# Fitting a helical minibinder to a head-to-tail stopper

Arginine and lysine pose an awkward problem for a binder. Their charged tips attract carboxylates but are also content in water, while their long stems offer hydrophobic surface. This site, on the head-to-tail stopper of an unclassified Caudoviricetes phage, mixed such residues with polar loops and an aromatic patch. All structures and binding effects described here were computed, not measured.

Target sequence, possibly a single domain: MQTITATIESVTRGKNTKSGNPNLTVEVLTSSEPYPGRATFKVRNDSFLASRIVNGEFDDGEPRVFALTRAGRLDFEVV

Starting 90-residue minibinder: RNYKDMTFDDALDILEDIVDNNPDLAEEVDKPFEKQAKIIAKKGGDGVTKKEQKDFLKAMLKAFKKYEKKEGKTIDSSDVQDLKEFVKSL

Backbone model:
């Protein structure tokens, strides 16, 4: 399981998924290898994490640990 | 919404769900996924070209076919057909 430690800086909504949920792209600040200090990730479609992001749960600017999917999308928060 | 309008993110959803439901498949697909994750790490998700998407999906479909032959299993044919049509559109 690959993880990153990151602060979500911005959230952009794309076209909705086939299920009608938002397709999310996030810009993050991270020091985790192999990513640059500022990186862009897709969020796994229809995930609980995507719902949490839309609901503003990560707007506080605190660093969080996220698990990545096999294809490098944000999957869930590691607590 | 045009229900035939599939994106690369939709394709990733299908692929990751297939692997999650078929744990033995992970060994066949680890290299294509690792290559794709490295591309995303360098370019961001939106920077992945159509050529890179096509190469990745073809490698995945090849791995699925090898797995099905080896194990005598059939992966969900409608999802695999959707992926094949998406590859043709790229």
């Amino acid at each position: 399981m690959q993880t990153i430690t990151a602060t979500i800086e911005s959230v952009t909504r794309g076209k909705n998924t086939k299920s009608g949920n938002p397709n999310l792209t996030v810009e993050v600040l991270t020091s985790s290898e192999p990513y640059p200090g500022r990186a862009t990730f897709k969020v796994r479609n229809d995930s609980f994490l995507a719902s949490r992001i839309v609901n503003g749960e990560f707007d506080d600017g605190e660093p969080r640990v996220f698990a990545l999917t096999r294809a490098g999308r944000l999957d869930f928060e590691v607590v | 919404r045009n229900y035939k309008d599939m994106t690369f993110d939709d394709a990733l959803d299908i692929l990751e769900d297939i692997v999650d439901n078929n744990p033995d498949l992970a060994e066949e697909v680890d290299k294509p996924f690792e290559k794709q994750a490295k591309i995303i790490a360098k370019k961001g998700g939106d920077g992945v070209t159509k050529k890179e998407q096509k190469d990745f999906l073809k490698a995945m479909l090849k791995a699925f076919k090898k797995y099905e032959k080896k194990e005598g299993k059939t992966i969900d044919s409608s999802d695999v057909q959707d992926l094949k049509e998406f590859v043709k559109s790229l």

Helix 1 of the binder presented D9, D13, E16 and D20 to the target's K42, R44 and R73. On helix 2, D30 and F33 met target R70, and A41 met target Y35. Each variant was built on and compared with the incumbent, the best design so far. Swaps always refer to binder residues.

## 1. D13E and D30A

This pair ranked lower than the start. On helix 1, D13 had hydrogen-bonded to target N45 and formed a salt bridge with R73; on helix 2, D30 had paired with target R70. The variant could not be placed confidently. Deleting the charge at 30 was a plausible cause, but neither swap was isolated.

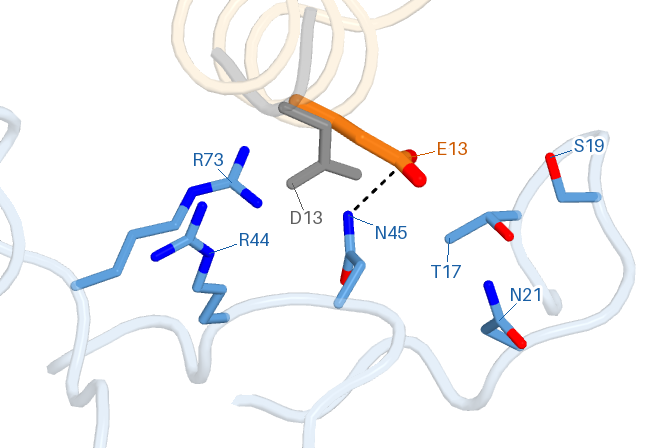
D13E near target N45 and R73, with the old side chain gray, the new one orange and target residues blue. In every panel, a dashed line is a polar contact in that particular model; some don't hold up in repeat predictions, and the text doesn't count them.

## 2. A41S

A41S was predicted to be harmless but no improvement, so the incumbent stayed. Serine packed against target Y35 as alanine had, suggesting that this helix 2 position had room for a small hydroxyl.

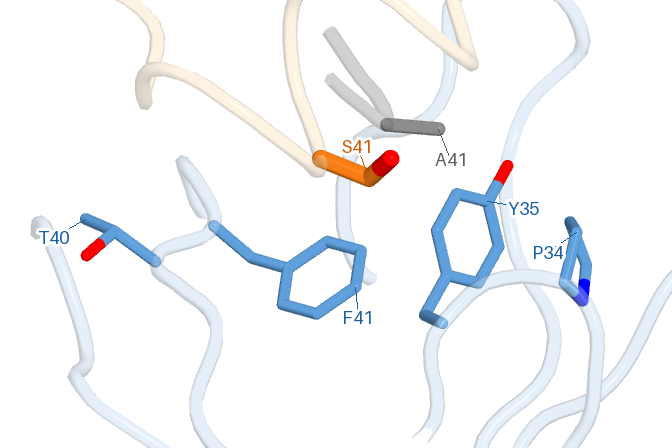
A41S beside target Y35 and T40.

## 3. D9E and F33W

Together these swaps underperformed in silico. D9, on helix 1, had hydrogen-bonded to target N23 and paired with target K42, while F33 had rested on target R70 and A71. Both replacements kept the chemical class but added size, and no reliable pose emerged to show which mattered.

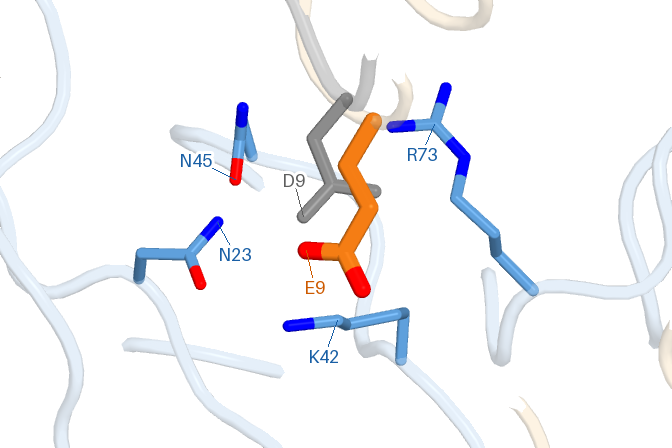
D9E near target N23 and K42, with the variant laid onto the earlier pose.

## 4. E34K and K38L

Predicted affinity increased, and this variant became the incumbent. Neither helix 2 position had made steady contact before. Now L38 packed on target P34, K34 grazed target Q2, and the binder's K42 settled against target P36. Leucine suits a nonpolar proline ring, although the gain belonged to the pair.

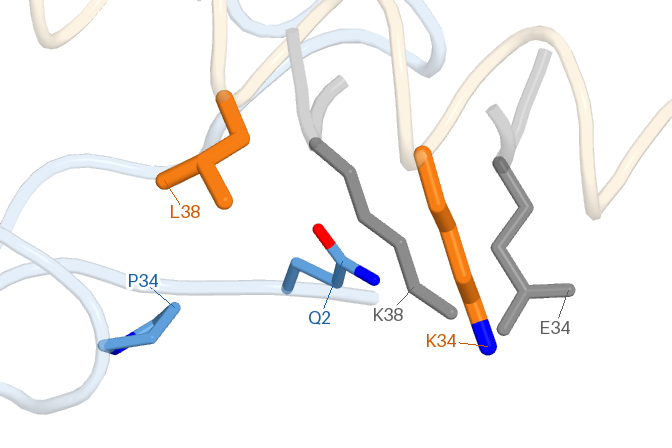
K38L and E34K with target P34 and Q2.

## 5. D13T and F33Y

The variant was inferior by the score and lacked a trustworthy pose. Threonine removed the charge that had paired with target R73, and tyrosine added a hydroxyl to the ring lying on target R70 and A71. Either could have been responsible.

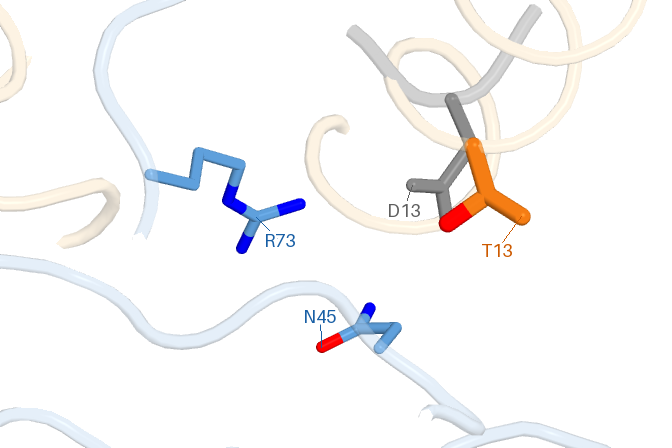
D13T near target N45 and R73.

## 6. D13E and D20Q

These helix 1 swaps outperformed the incumbent in silico and were carried forward. E13 still packed on target N45, but lacked aspartate's hydrogen bond to it and the salt bridge to R73. D20, which in the incumbent paired with target R70, became a glutamine hydrogen-bonded to target R44.

Elsewhere, binder A26 replaced V19 against target R70, and D9 stopped packing on target K42. These contacts did not readily explain the gain.

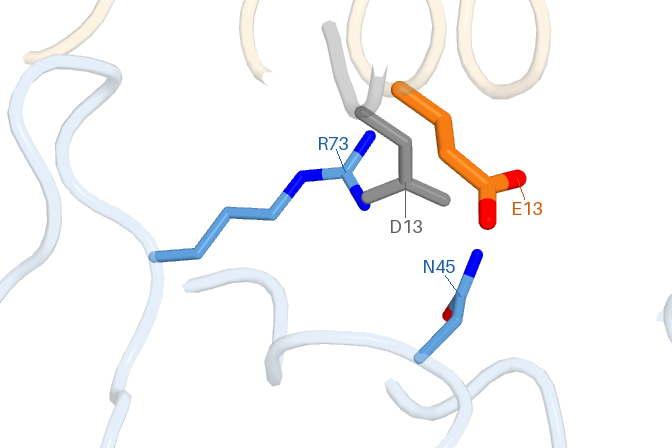
D13E beside target N45 and R73.

## 7. L38K

Restoring lysine at 38 was predicted to be very harmful. Leucine had covered target P34 and Y35, and without it the binder had no dependable placement. Because K34 remained, this variant isolated the leucine's value, which probably came from matching nonpolar rings with a nonpolar side chain.

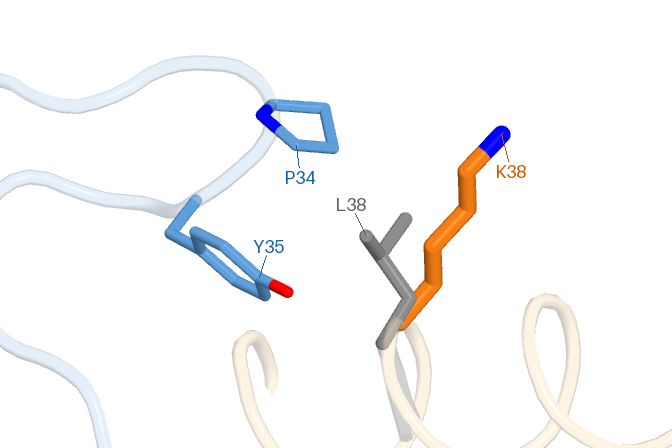
L38K near target P34 and Y35, with the variant laid onto the earlier pose.

## 8. E16H and D30V

This combination ranked far lower. E16, on helix 1, had hydrogen-bonded to target T69, packed on T69, A71 and R73, and formed a salt bridge with R73. D30 had paired with target R70. Both acids were removed at once, which may explain why the pose became uncertain.

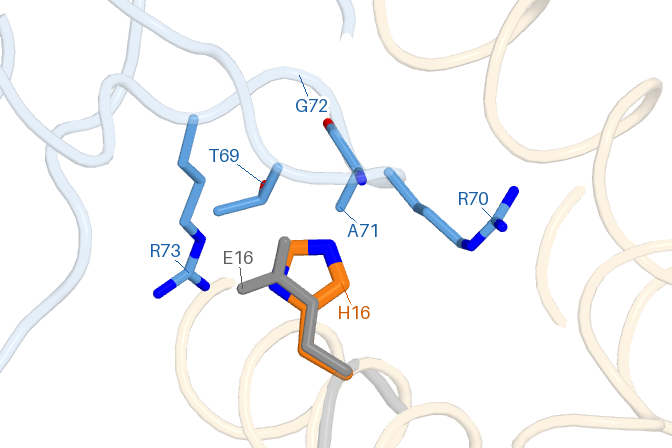
E16H near target T69, A71 and R73, with the variant laid onto the earlier pose.

## 9. D9E

On its own, D9E decreased predicted affinity. Glutamate kept the salt bridge to target K42 but lost the hydrogen bond to N23. Charge alone was apparently insufficient: the shorter aspartate seemed to hold its carboxylate where both partners could reach it.

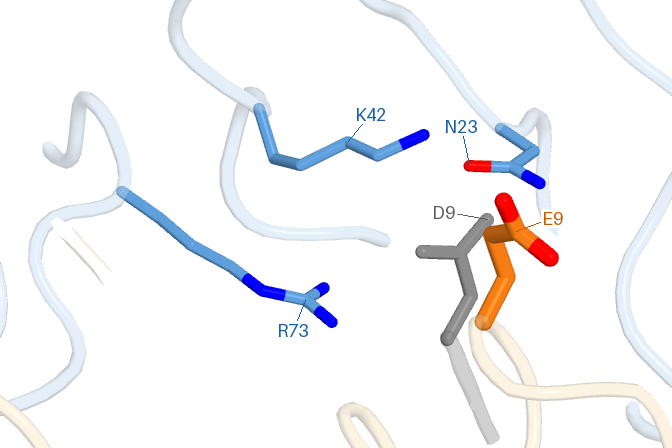
D9E with target N23 and K42.

## 10. A26V and F33L

The pair underperformed badly in silico. On helix 2, A26 and F33 had both packed on target R70, with F33 also touching A71. The binder adopted a different pose in which neither replacement made steady contact. Valine may have crowded the arginine, or leucine may have been a poor substitute for a flat ring.

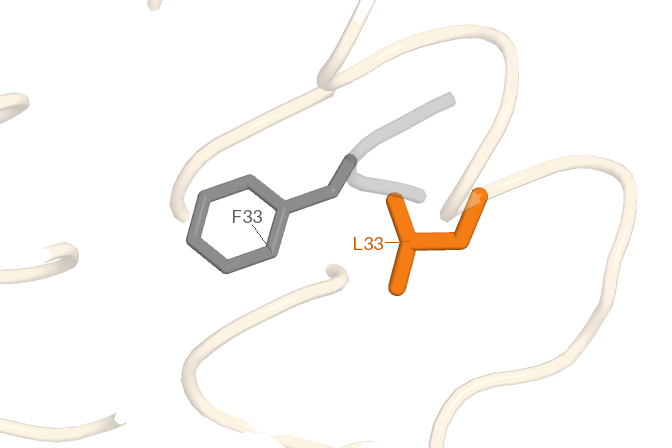
F33L, with the old binder laid onto the new pose and no target residue close enough to draw.

## 11. G45A

G45A ranked lower. This loop glycine had brushed target T40 and K42, whereas alanine made no steady contact. Such faint contacts explained little, but glycine permits backbone angles that alanine disfavors, and the loop may have needed them.

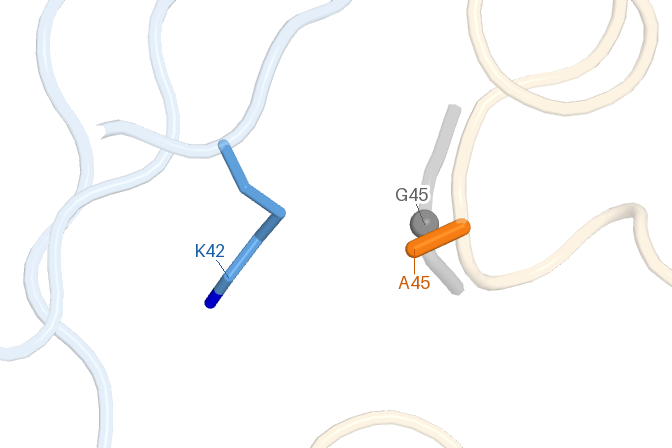
G45A near target K42.

## 12. F33W and A41L

Predicted affinity fell sharply, and no convincing pose remained. F33 had lain on target R70 and A71. A41 had packed on target Y35 and formed a backbone-to-backbone hydrogen bond with T40. That bond requires the main chains to approach closely, which leucine might obstruct, though the larger tryptophan was also a suspect.

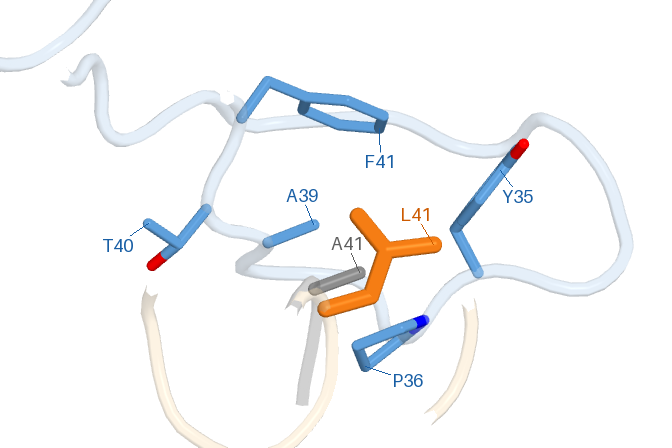
A41L near target Y35 and T40, with the variant laid onto the earlier pose.

## 13. E13Y

Tyrosine at 13 was inferior by the score. Where glutamate had packed only on target N45, the ring also reached T17 and N23, with hydrogen bonds to N23 and the L24 backbone. The richer contacts did not explain the drop; losing negative charge near a basic surface may have outweighed them.

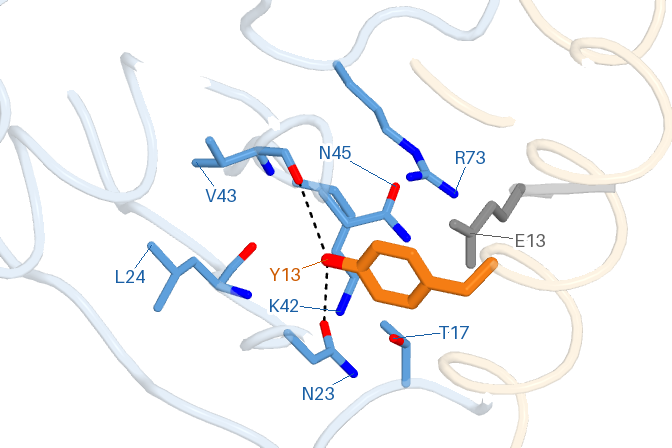
E13Y among target T17, N23, L24 and N45.

## 14. E16L and V19E

These helix 1 swaps ranked far lower and left the binder's position unresolved. Leucine could reproduce neither E16's hydrogen bond to target T69 nor its salt bridge to R73. V19 had made no steady contact, and an acid there did not rescue the variant; it may even have added to the loss.

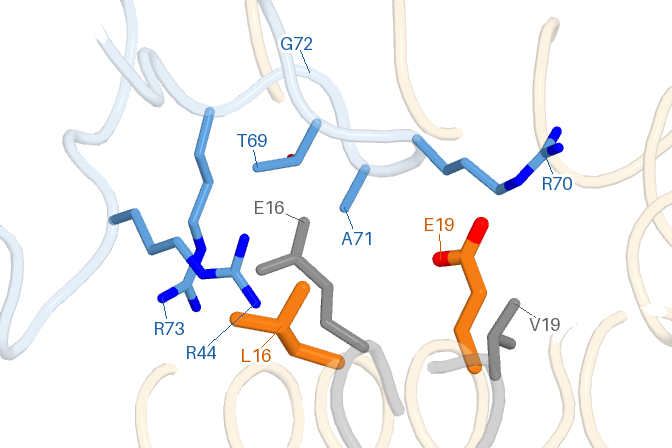
E16L and V19E near target R44, T69 and R73, with the variant laid onto the earlier pose.

## 15. E16R and Q20K

This pair was predicted to be harmful. E16 had engaged target T69, A71 and R73, and Q20 had hydrogen-bonded to target R44. The pose changed, and neither new residue held a steady contact. Repulsion from the target's arginines was a reasonable inference.

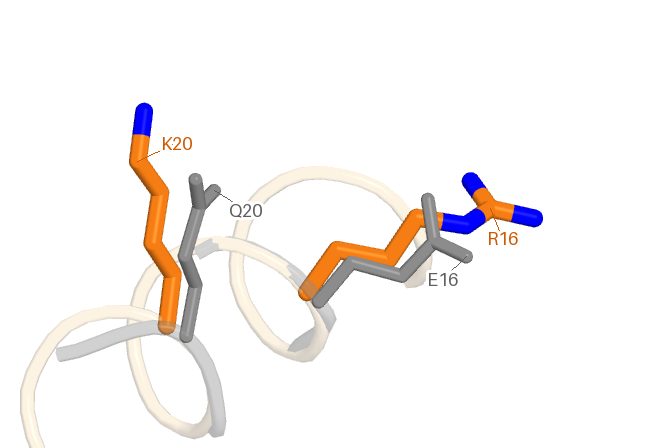
E16R and Q20K, with the old binder laid onto the new pose and no target residue close enough to draw.

## 16. E13D and S78Q

The variant underperformed in silico. Aspartate at 13 regained the salt bridge to target R73 in place of glutamate's packing on N45, but binder D9 lost its hydrogen bond to target N23. Position 78, on helix 4, made no steady contact before or after. That pointed toward position 13 without proving it.

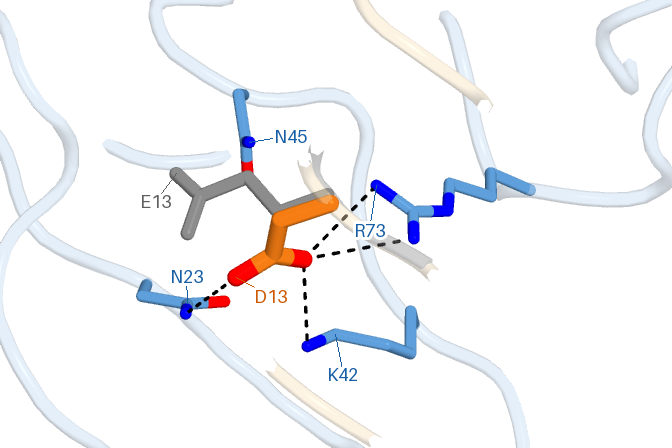
E13D near target N23, N45 and R73, with the old binder laid onto the new pose.

## 17. D9G

With D9G, predicted affinity decreased steeply. Glycine removed the side chain linking target N23 and K42, and no confident pose was found. It also tends to loosen helices, which may have compounded the loss.

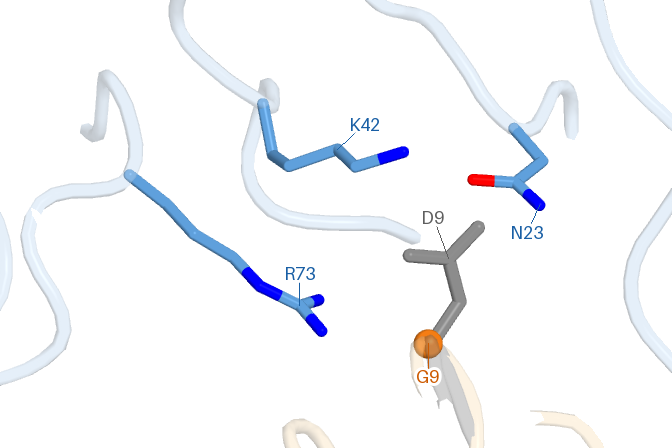
D9G near target N23 and K42, with the variant laid onto the earlier pose.

## 18. A41N

A41N was far inferior by the score. Asparagine kept alanine's packing on target Y35 and backbone bond to T40, and added a hydrogen bond to Y35 and packing on target F41.

Farther away, binder L12 and V19 gained contact with target A71 and R70, respectively. However, binder D9 lost its bond to target N23, A26 left target R70, and binder K42 left target P36. Since serine had been tolerated, extra bulk shifting the interface seemed a likelier cause than polarity.

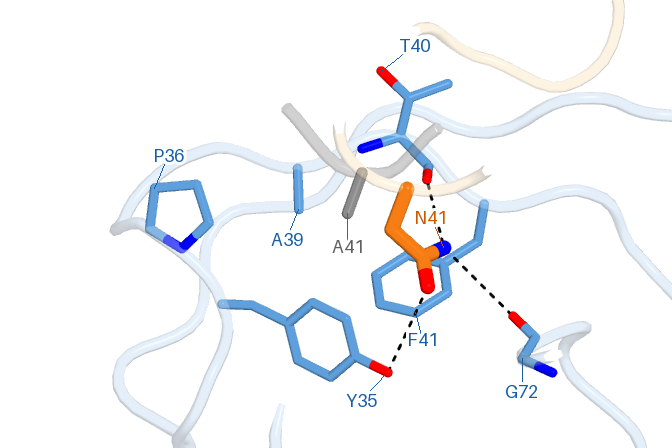
A41N with target Y35, T40 and F41.

## 19. Q20D

Q20D ranked far higher and became the incumbent. Glutamine's hydrogen bond to target R44 became a salt bridge, plausibly a better match for the charged guanidinium group. This restored the starting residue, suggesting that variant 6 had gained through E13 despite Q20.

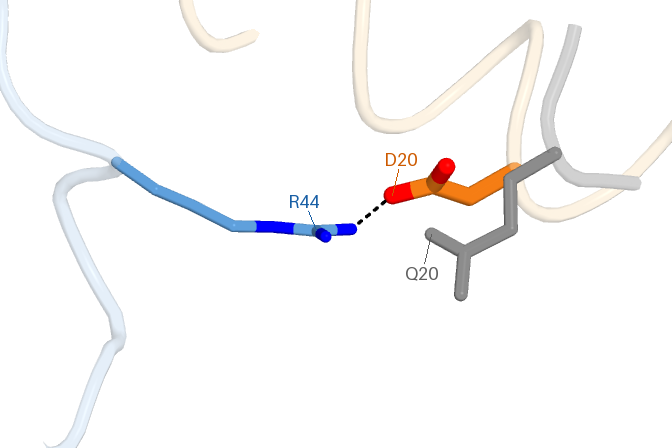
Q20D beside target R44.

## The resulting design

The overall best was variant 19, which carried D13E, E34K and K38L and ranked far above the start. In its confidently predicted interface, E13 hydrogen-bonded to target T17, S19 and N21, while binder D10 hydrogen-bonded to the backbone of target K18.

Final sequence: RNYKDMTFDDALEILEDIVDNNPDLAEEVDKPFKKQALIIAKKGGDGVTKKEQKDFLKAMLKAFKKYEKKEGKTIDSSDVQDLKEFVKSL

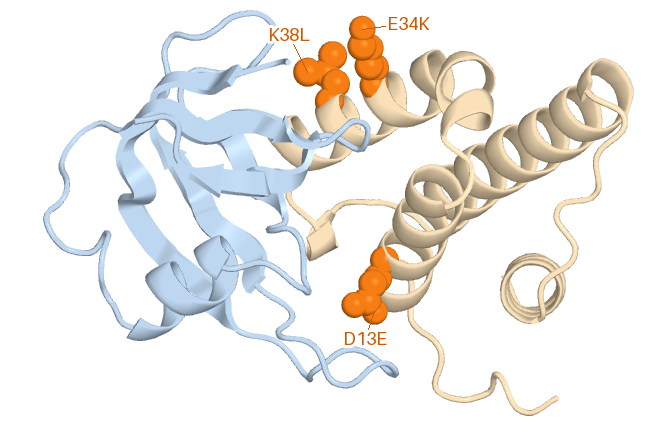
The final complex, with the target pale blue, the binder pale orange and side chains that differ from the start as orange spheres.

## What the predictions favored

On helix 1, the predictions favored acids of particular lengths: aspartate at 9 for target N23 and K42, glutamate at 13 for the target's T17–N21 loop and N45, and aspartate at 20 for target R44. Glutamate at 16 served target T69 and R73, and every variant replacing it ranked lower, though each carried a second swap.

On helix 2, they favored leucine at 38 against target P34 and Y35, and alanine or serine at 41, where the backbone met target T40. Glycine was preferred to alanine at loop position 45. A26, D30 and F33 surrounded target R70 with packing and charge, and appeared worth keeping, although none was changed alone.

The predictions argued against removing the interface acids, facing the target's arginines with positive charge, putting lysine at 38 or adding bulk at 41. Extra local contacts, as with Y13 and N41 on the binder, did not ensure a higher rank.